User: What is the target?

Reply: It is a YqaJ viral recombinase domain-containing protein from Streptomycetaceae, possibly just one domain of it.

User: Where does the binder sit, given these sequences?

Target: MLNYAGDWIFPRAEAFKTERELSTHVLSVLEKWFHIEEQVPGFYRGREPVRIDAILVPRDPEPWFDEEPAFGVEFKRPVEDMNLGSYHAWAGQAVDYAHCEFGHHGRLQVFLCPSPMVGYLASERHMTELRQRRANLPAFTEQSELSISARLPAPGDVPEIVRARADKKRRDEQARLDTEDATARSLGFEDDVHRRQEERRFTALELMRLLGQLNVGELMPSRYYGWTLLRSGMPLWSQNRGVHRRFSLKPRTAARDR

Starting minibinder: GLFLKLETLFRYVVANRELIKSEEFKEEVKNVLRDLVEEYGSPHKVYFTLQEALNVTPVPDDAFDVAVFLDDTMSEVFDEFVSEDEQF

Predicted structure:
């Protein structure tokens, strides 16, 4: 199993030498839950031949919304130099495939593996910034922690001793963090890094939401869920939990009378 | 930012994981999540950022039950803001 230790979001570029190595790994894991067809021919609008990397059919269709659930998967090995243009080309191919017919399956929703976020956010520069942020988290997080902790109520059915312990723990952490936060503010640079990272995440989310409207989702690893299907940033199915939400995997039709 | 707030929420719930079966506690976590949706103007941003926080926050790896609790709780809040037809 590929180890994503320290980078819980995305596989590192060096984790796979080839796209085939990535697809073989992922498909070998997913074979437990899905029948897999690889390199499946199809046609874009009935005329242009295409080939999708994989079609996955749940071995147990009962938990799914559709009677005959199926979806497509496209693989792209993350590379150090993945840029916005390369990500857009990959996403555009997936949108084209979501308009293709694949034999008896018809049209399918297509899931990009790993996520477009991996291709956008998993560059070595981004990962370096993420690691720097983690190394400095106590210096910047504690203002946010105090805000959240102050809004979280003492639970009504929790014994008073547990509540008092939580309140004391909160106060002790606040005193320590006020000292560290003053030091971080004197340096001044970590707020810009966190802001830029947040902007990149929101840009990637908006792109995933747009792609979701075009029947394209993501197949990406999750720390607790294992391999997870997402659409518009929402989990649909995962290795460790099964079906999260009962949505149709049939592509939405074009709006002609709206 | 939103990411740091959701990491803080996750660590807080891990530290108090015996409470995840309490309906009162769940409702208070919903209130925090509703406030974040209003603050950032987007239930999609909060839900997606929560998924990332669950993936990277330095907590013990045995926090699956907390992750499920937070995901379910955010999913319920998300459904309050976004109709089924608008979720994609």

Reply: Its four helices and connecting loops lie against several target helices and the loop around the target's Arg223. Structures and outcomes here are computed, so every verdict on binding is a prediction, not a measurement. Each mutant is compared with the reference, the best design so far.

User: What do the binder edits Thr8→Ile, Glu28→Leu and Phe48→Tyr do, in helices 1, 2 and 3?

Reply: They give a poorer predicted binder. Tyr48's hydroxyl adds hydrogen bonding to target Glu218, but position 8 leaves target Glu145 and Ile148, and position 28 leaves target Pro153. The pose shifts, loosening the binder's N-terminus.

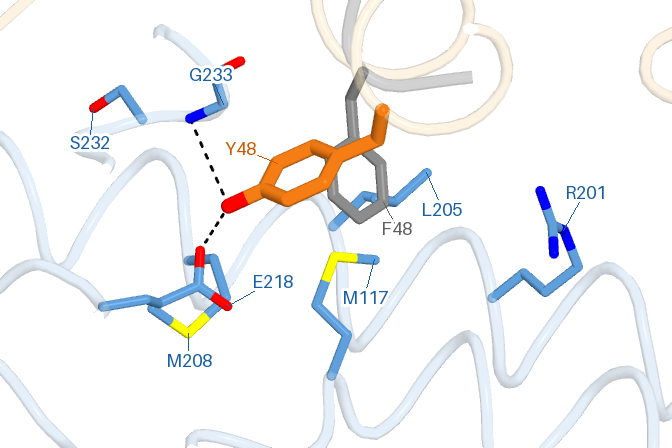
Phe48→Tyr near target Leu205, Glu218 and Gly233, with the old side chain gray, the new one orange and target residues blue. Dashes in these pictures mark polar contacts in a single prediction; the text follows the consensus of the predictions, so the two can differ.

User: What about Asp35→Tyr, Val56→Tyr and Phe64→Val, in helices 2, 3 and 4?

Reply: Predicted binding is about the same. Tyr35 trades a salt bridge with target Arg151 for packing, and the smaller Val64 loses target Tyr225. Tyr56 extends to target Phe10 and Met127, perhaps compensating.

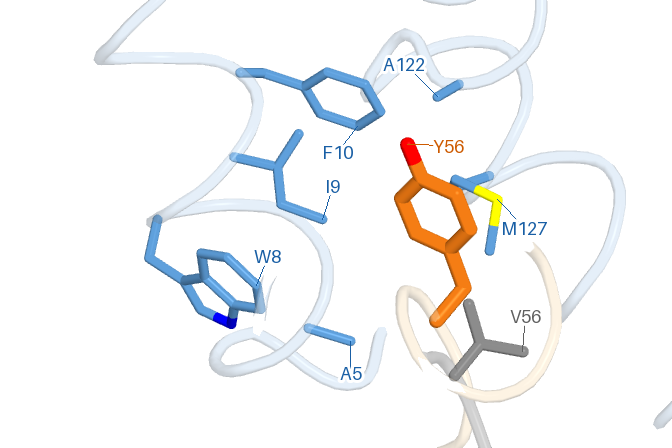
Val56→Tyr beside target Ile9, Phe10 and Met127.

User: And Phe48→Tyr with Asn55→Trp, both in helix 3, plus Phe64→Leu?

Reply: This mutant is a far poorer predicted binder. Asn55 hydrogen-bonds to the target's Ser222 and Arg223 backbone, whereas bulky Trp55 only rests against target Met220. Tyr48 makes no bond to target Glu218 here, and Leu64 loses target Tyr225.

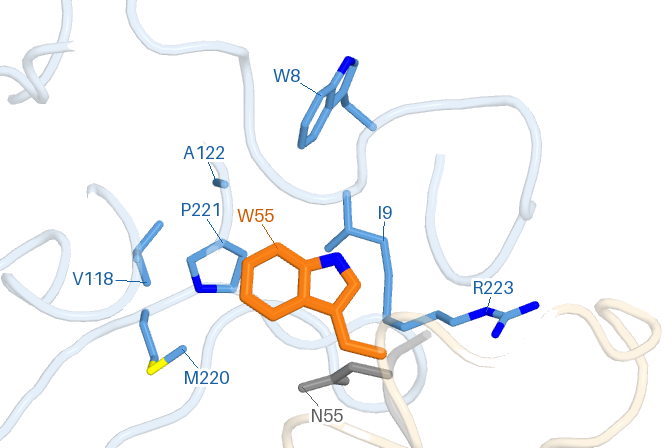
Asn55→Trp near target Trp8, Met220 and Arg223.

User: How about Leu9→Arg in helix 1, Leu54→Pro in helix 3 and Phe88→Tyr at the C-terminus?

Reply: The result is a much poorer predicted binder, with no reliable placement on the target. Both leucines have little target contact, so a charge and a helix-breaking proline may instead disturb the binder's fold.

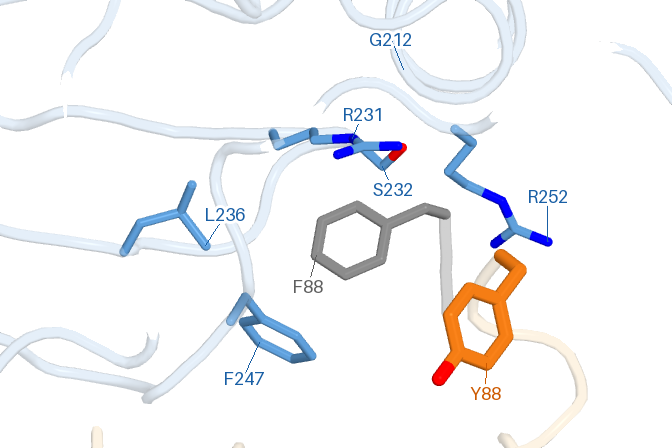
Phe88→Tyr, overlaid on the earlier pose, near target Arg231 and Phe247.

User: What follows from N-terminal Gly1→His, Phe10→Val in helix 1 and Ser75→Tyr in helix 4?

Reply: The prediction hardly moves. His1 hydrogen-bonds to target Asp191, while Val10 loses target Tyr224. Tyr75 replaces a hydrogen bond to target Arg245 with packing, and binder Asp79 loses its salt bridge there. Gains and losses may cancel.

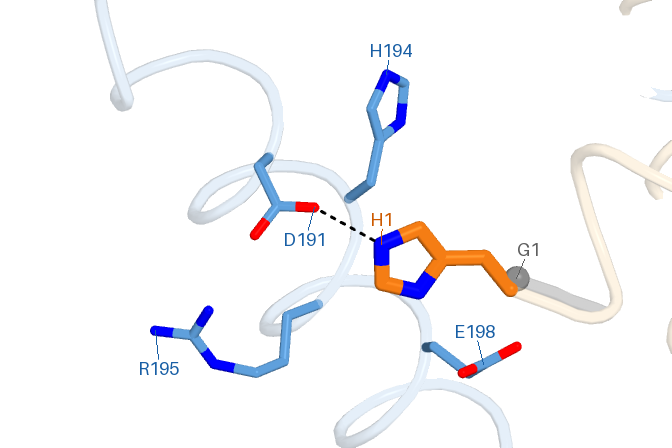
Gly1→His beside target Asp191, His194 and Arg195.

User: And Gly1→Glu, Phe25→Trp in helix 2 and Phe64→Val?

Reply: That is a poorer predicted binder. Glu1 reaches target Phe140 and Trp25 reaches target Leu152, but binder residues 2 to 4 lose contacts. Val64 again gives up target Tyr225, though its earlier appearance in a neutral mutant argues against blaming it alone.

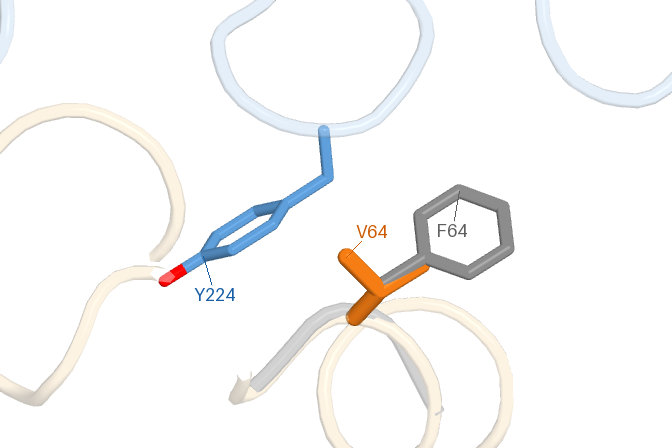
Phe64→Val beside target Tyr224, with the old binder overlaid on the new pose.

User: What of Glu24→Thr and Leu36→Trp in helix 2, with Phe48→Ala?

Reply: It is neither a better nor a poorer predicted binder. Positions 24 and 36 contribute little contact either way. Ala48 gives up most of the ring's packing against target Leu205, Met208 and Gly233, and the pose shifts. The contacts don't explain this tolerance.

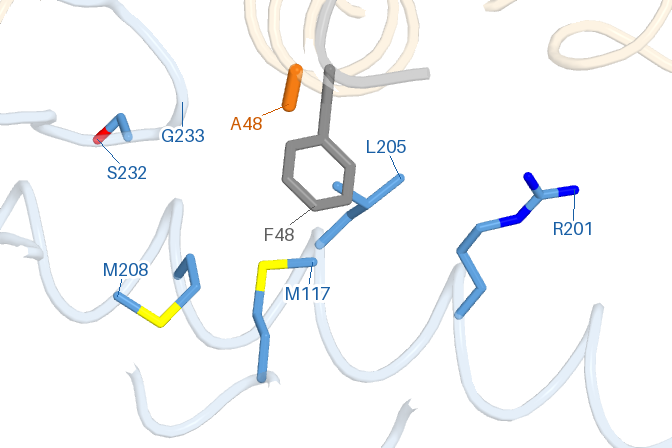
Phe48→Ala near target Leu205, Met208 and Gly233.

User: How do Gly1→Arg, Asn55→Met and Val59→Asp, in the loop after helix 3, fare?

Reply: They make a far poorer predicted binder. Arg1 pairs with target Asp181, but methionine cannot reproduce Asn55's side-chain hydrogen bonds, and position 59 loses its backbone bond to target Arg223. The pose shifts, and helix 1 sheds contacts.

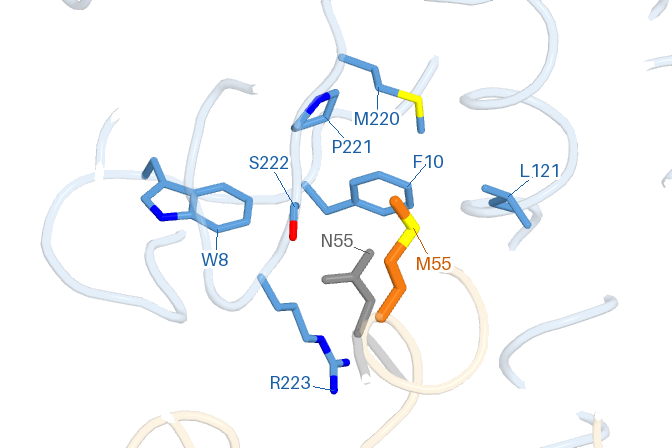
Asn55→Met among target Phe10, Leu121, Ser222 and Arg223.

User: What about Arg11→Lys in helix 1, Ala63→Ile just before helix 4 and Glu84→Val within it?

Reply: A poorer predicted binder results. Lys11 keeps the charge but loses the salt bridge to target Glu145, perhaps for lack of arginine's reach. Ile63 still lies against target Tyr224, and position 84 stays clear of the target.

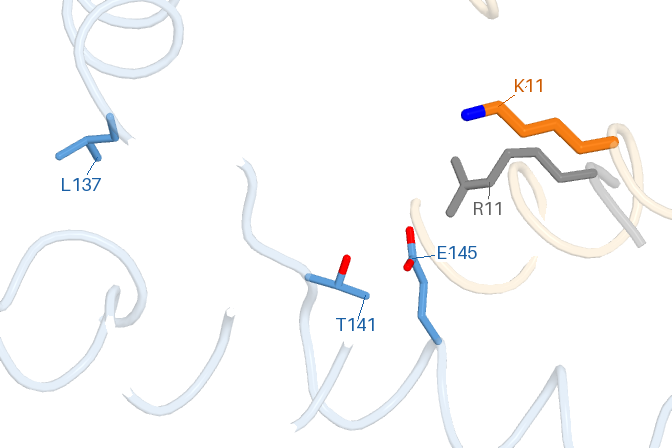
Arg11→Lys near target Glu145.

User: And Asn55→Trp with the loop edits Leu19→Ile and Thr57→Gln?

Reply: This is a much poorer predicted binder. Ile19 loses target Pro155, while Gln57 adds hydrogen bonding to target Arg134. Trp55 bonds to target Ser222 but not to the Arg223 backbone, which suggests Asn55's short amide suits this spot better.

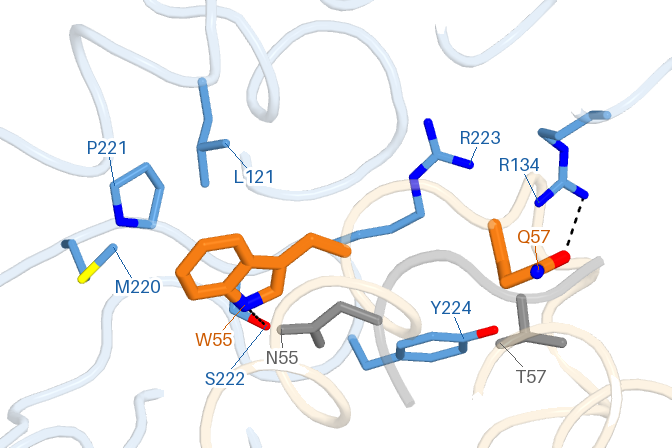
Asn55→Trp and Thr57→Gln near target Arg134, Ser222 and Arg223.

User: What happens with Phe25→Met, Tyr47→Trp in helix 3 and Asp72→Glu in helix 4?

Reply: Predicted binding is essentially unchanged, as is much of the chemistry. Trp47 keeps the packing on target Met234 and Pro235 and adds Arg245, Glu72 preserves the salt bridge to target Arg241, and Met25 remains off the interface.

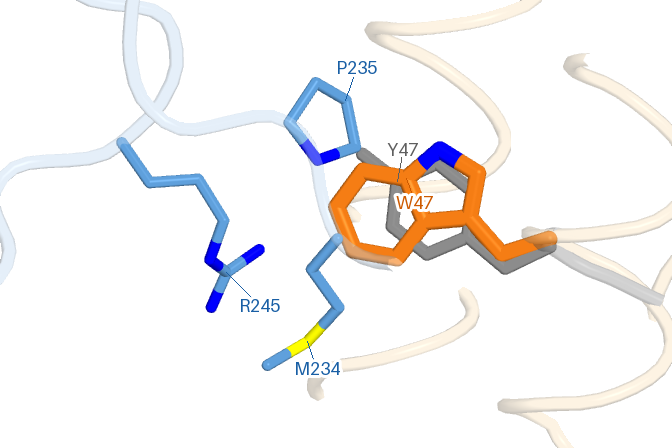
Tyr47→Trp beside target Met234, Pro235 and Arg245.

User: How about Lys45→Arg, Tyr47→Ser and Phe48→Tyr, all in helix 3?

Reply: This mutant is a better predicted binder and becomes the reference. Ser47 exchanges ring packing for a hydrogen bond to the target's Gly233 backbone. Tyr48 bonds to target Glu218 while packing against Met117 and Leu205, and Arg45 only grazes Leu205. Since Tyr48 also appears in poorer mutants, its value may depend on its neighbours.

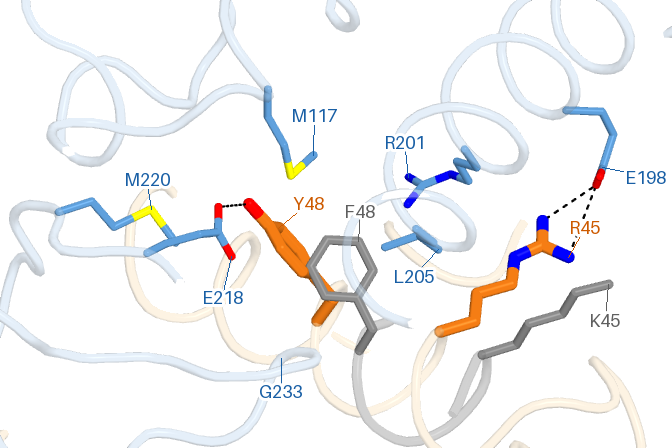
Phe48→Tyr and Lys45→Arg near target Met117, Leu205 and Glu218.

User: From there, what do Glu24→Lys, Ser47→Arg and Ala63→Val do?

Reply: They yield a poorer predicted binder. Arg47 loses the bond to target Gly233 and brings positive charge near target Arg245, a likely repulsion. Val63 still touches target Tyr224, and Lys24 finds no lasting partner.

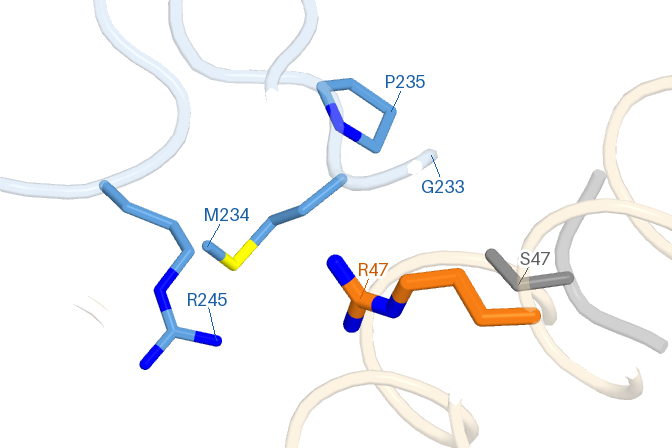
Ser47→Arg near target Gly233, Met234 and Arg245.

User: And Glu7→Asp in helix 1, Asp35→Gln and Asp85→Glu in helix 4?

Reply: The mutant is level with the reference in predicted binding. Shorter Asp7 and neutral Gln35 lose salt bridges to target Arg134 and Arg151, suggesting these are dispensable. Glu85 keeps a backbone bond to target Arg252.

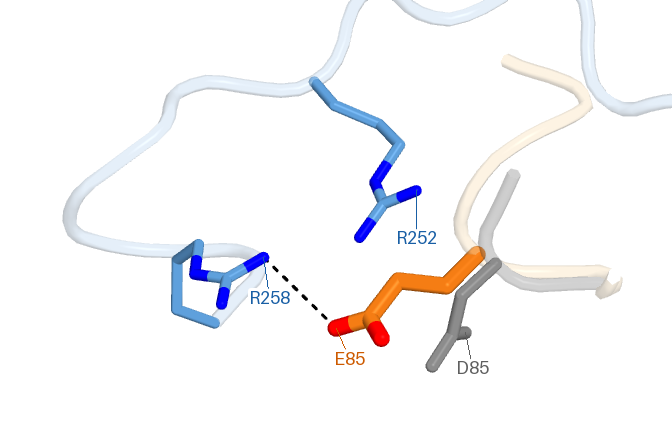
Asp85→Glu near target Arg252 and Arg258.

User: What about Thr49→Asn and Glu52→Leu in helix 3, with Gln87→Leu in helix 4?

Reply: It is a better predicted binder, and the new reference. Positions 49 and 52 give up polar bonds to target Arg201, position 87 those to target Arg231 and Arg245, and binder Asn55 its bond to target Ser222. Binder Arg45 gains a salt bridge to target Glu206, but the contacts don't fully explain the improvement.

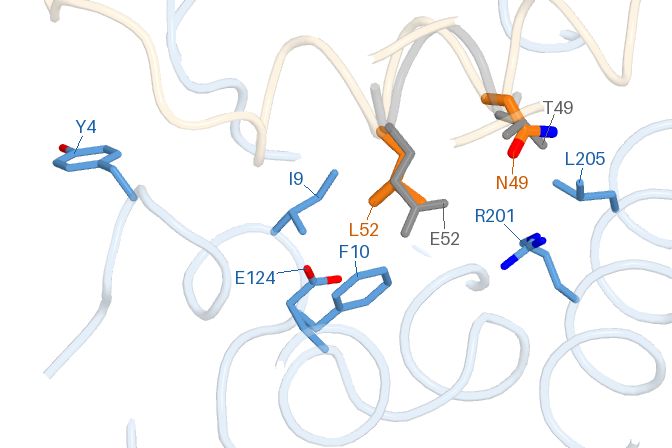
Glu52→Leu and Thr49→Asn near target Arg201 and Leu205.

User: And Thr57→Asp, Pro60→Ile and Asp61→Leu, in the loop after helix 3?

Reply: Together they make a poorer predicted binder. Position 57 loses its backbone bond to target Arg223, although Ile60 gains one to target Tyr224 and binder Asn55 regains target Ser222. Leu61 remains peripheral. Removing proline may also loosen the loop.

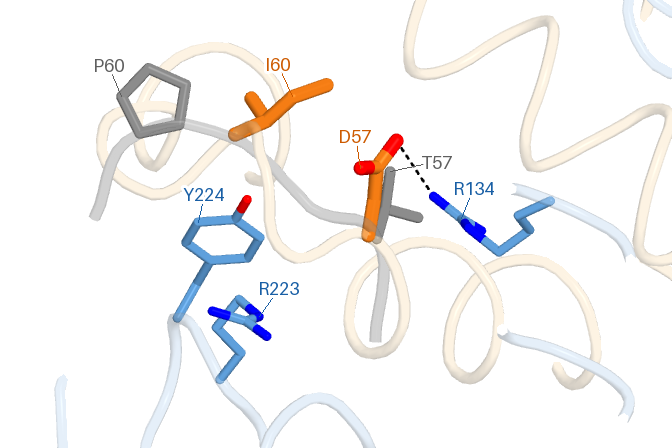
Pro60→Ile and Thr57→Asp near target Arg134, Arg223 and Tyr224.

User: Which design is best overall?

Reply: The one carrying Lys45→Arg, Tyr47→Ser, Phe48→Tyr, Thr49→Asn, Glu52→Leu and Gln87→Leu. It is a far better predicted binder than the start, with a confidently modelled interface.

Final sequence: GLFLKLETLFRYVVANRELIKSEEFKEEVKNVLRDLVEEYGSPHRVSYNLQLALNVTPVPDDAFDVAVFLDDTMSEVFDEFVSEDELF

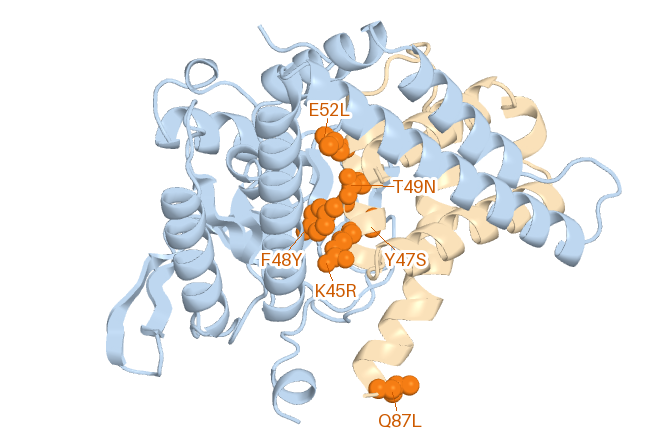
The final complex, with the target pale blue, the binder pale orange and side chains that differ from the start as orange spheres.

User: So what does this target want from a binder?

Reply: The edits come in groups, so single-position lessons are inferences. The predictions favor keeping Asn55, whose amide meets the target's Arg223 backbone, and a loop that lets binder positions 57 and 59 bond to that same arginine. In helix 3, they favor a combination: Arg45 opposite target Glu206, a small polar Ser47 at target Gly233, and Tyr48 packing against target Met117 and Leu205 with its hydroxyl on Glu218. Position 52 need not be charged.

The best model also pairs binder Arg11 with target Glu145, sets binder Ala63 and Phe64 against target Tyr224, and matches acidic binder residues 72 and 79 with target Arg241 and Arg245.

The predictions argue against large hydrophobic residues at 55, positive charge at 47, proline inside helix 3 and aspartate at 57 or 59, and more tentatively against branched side chains at 63.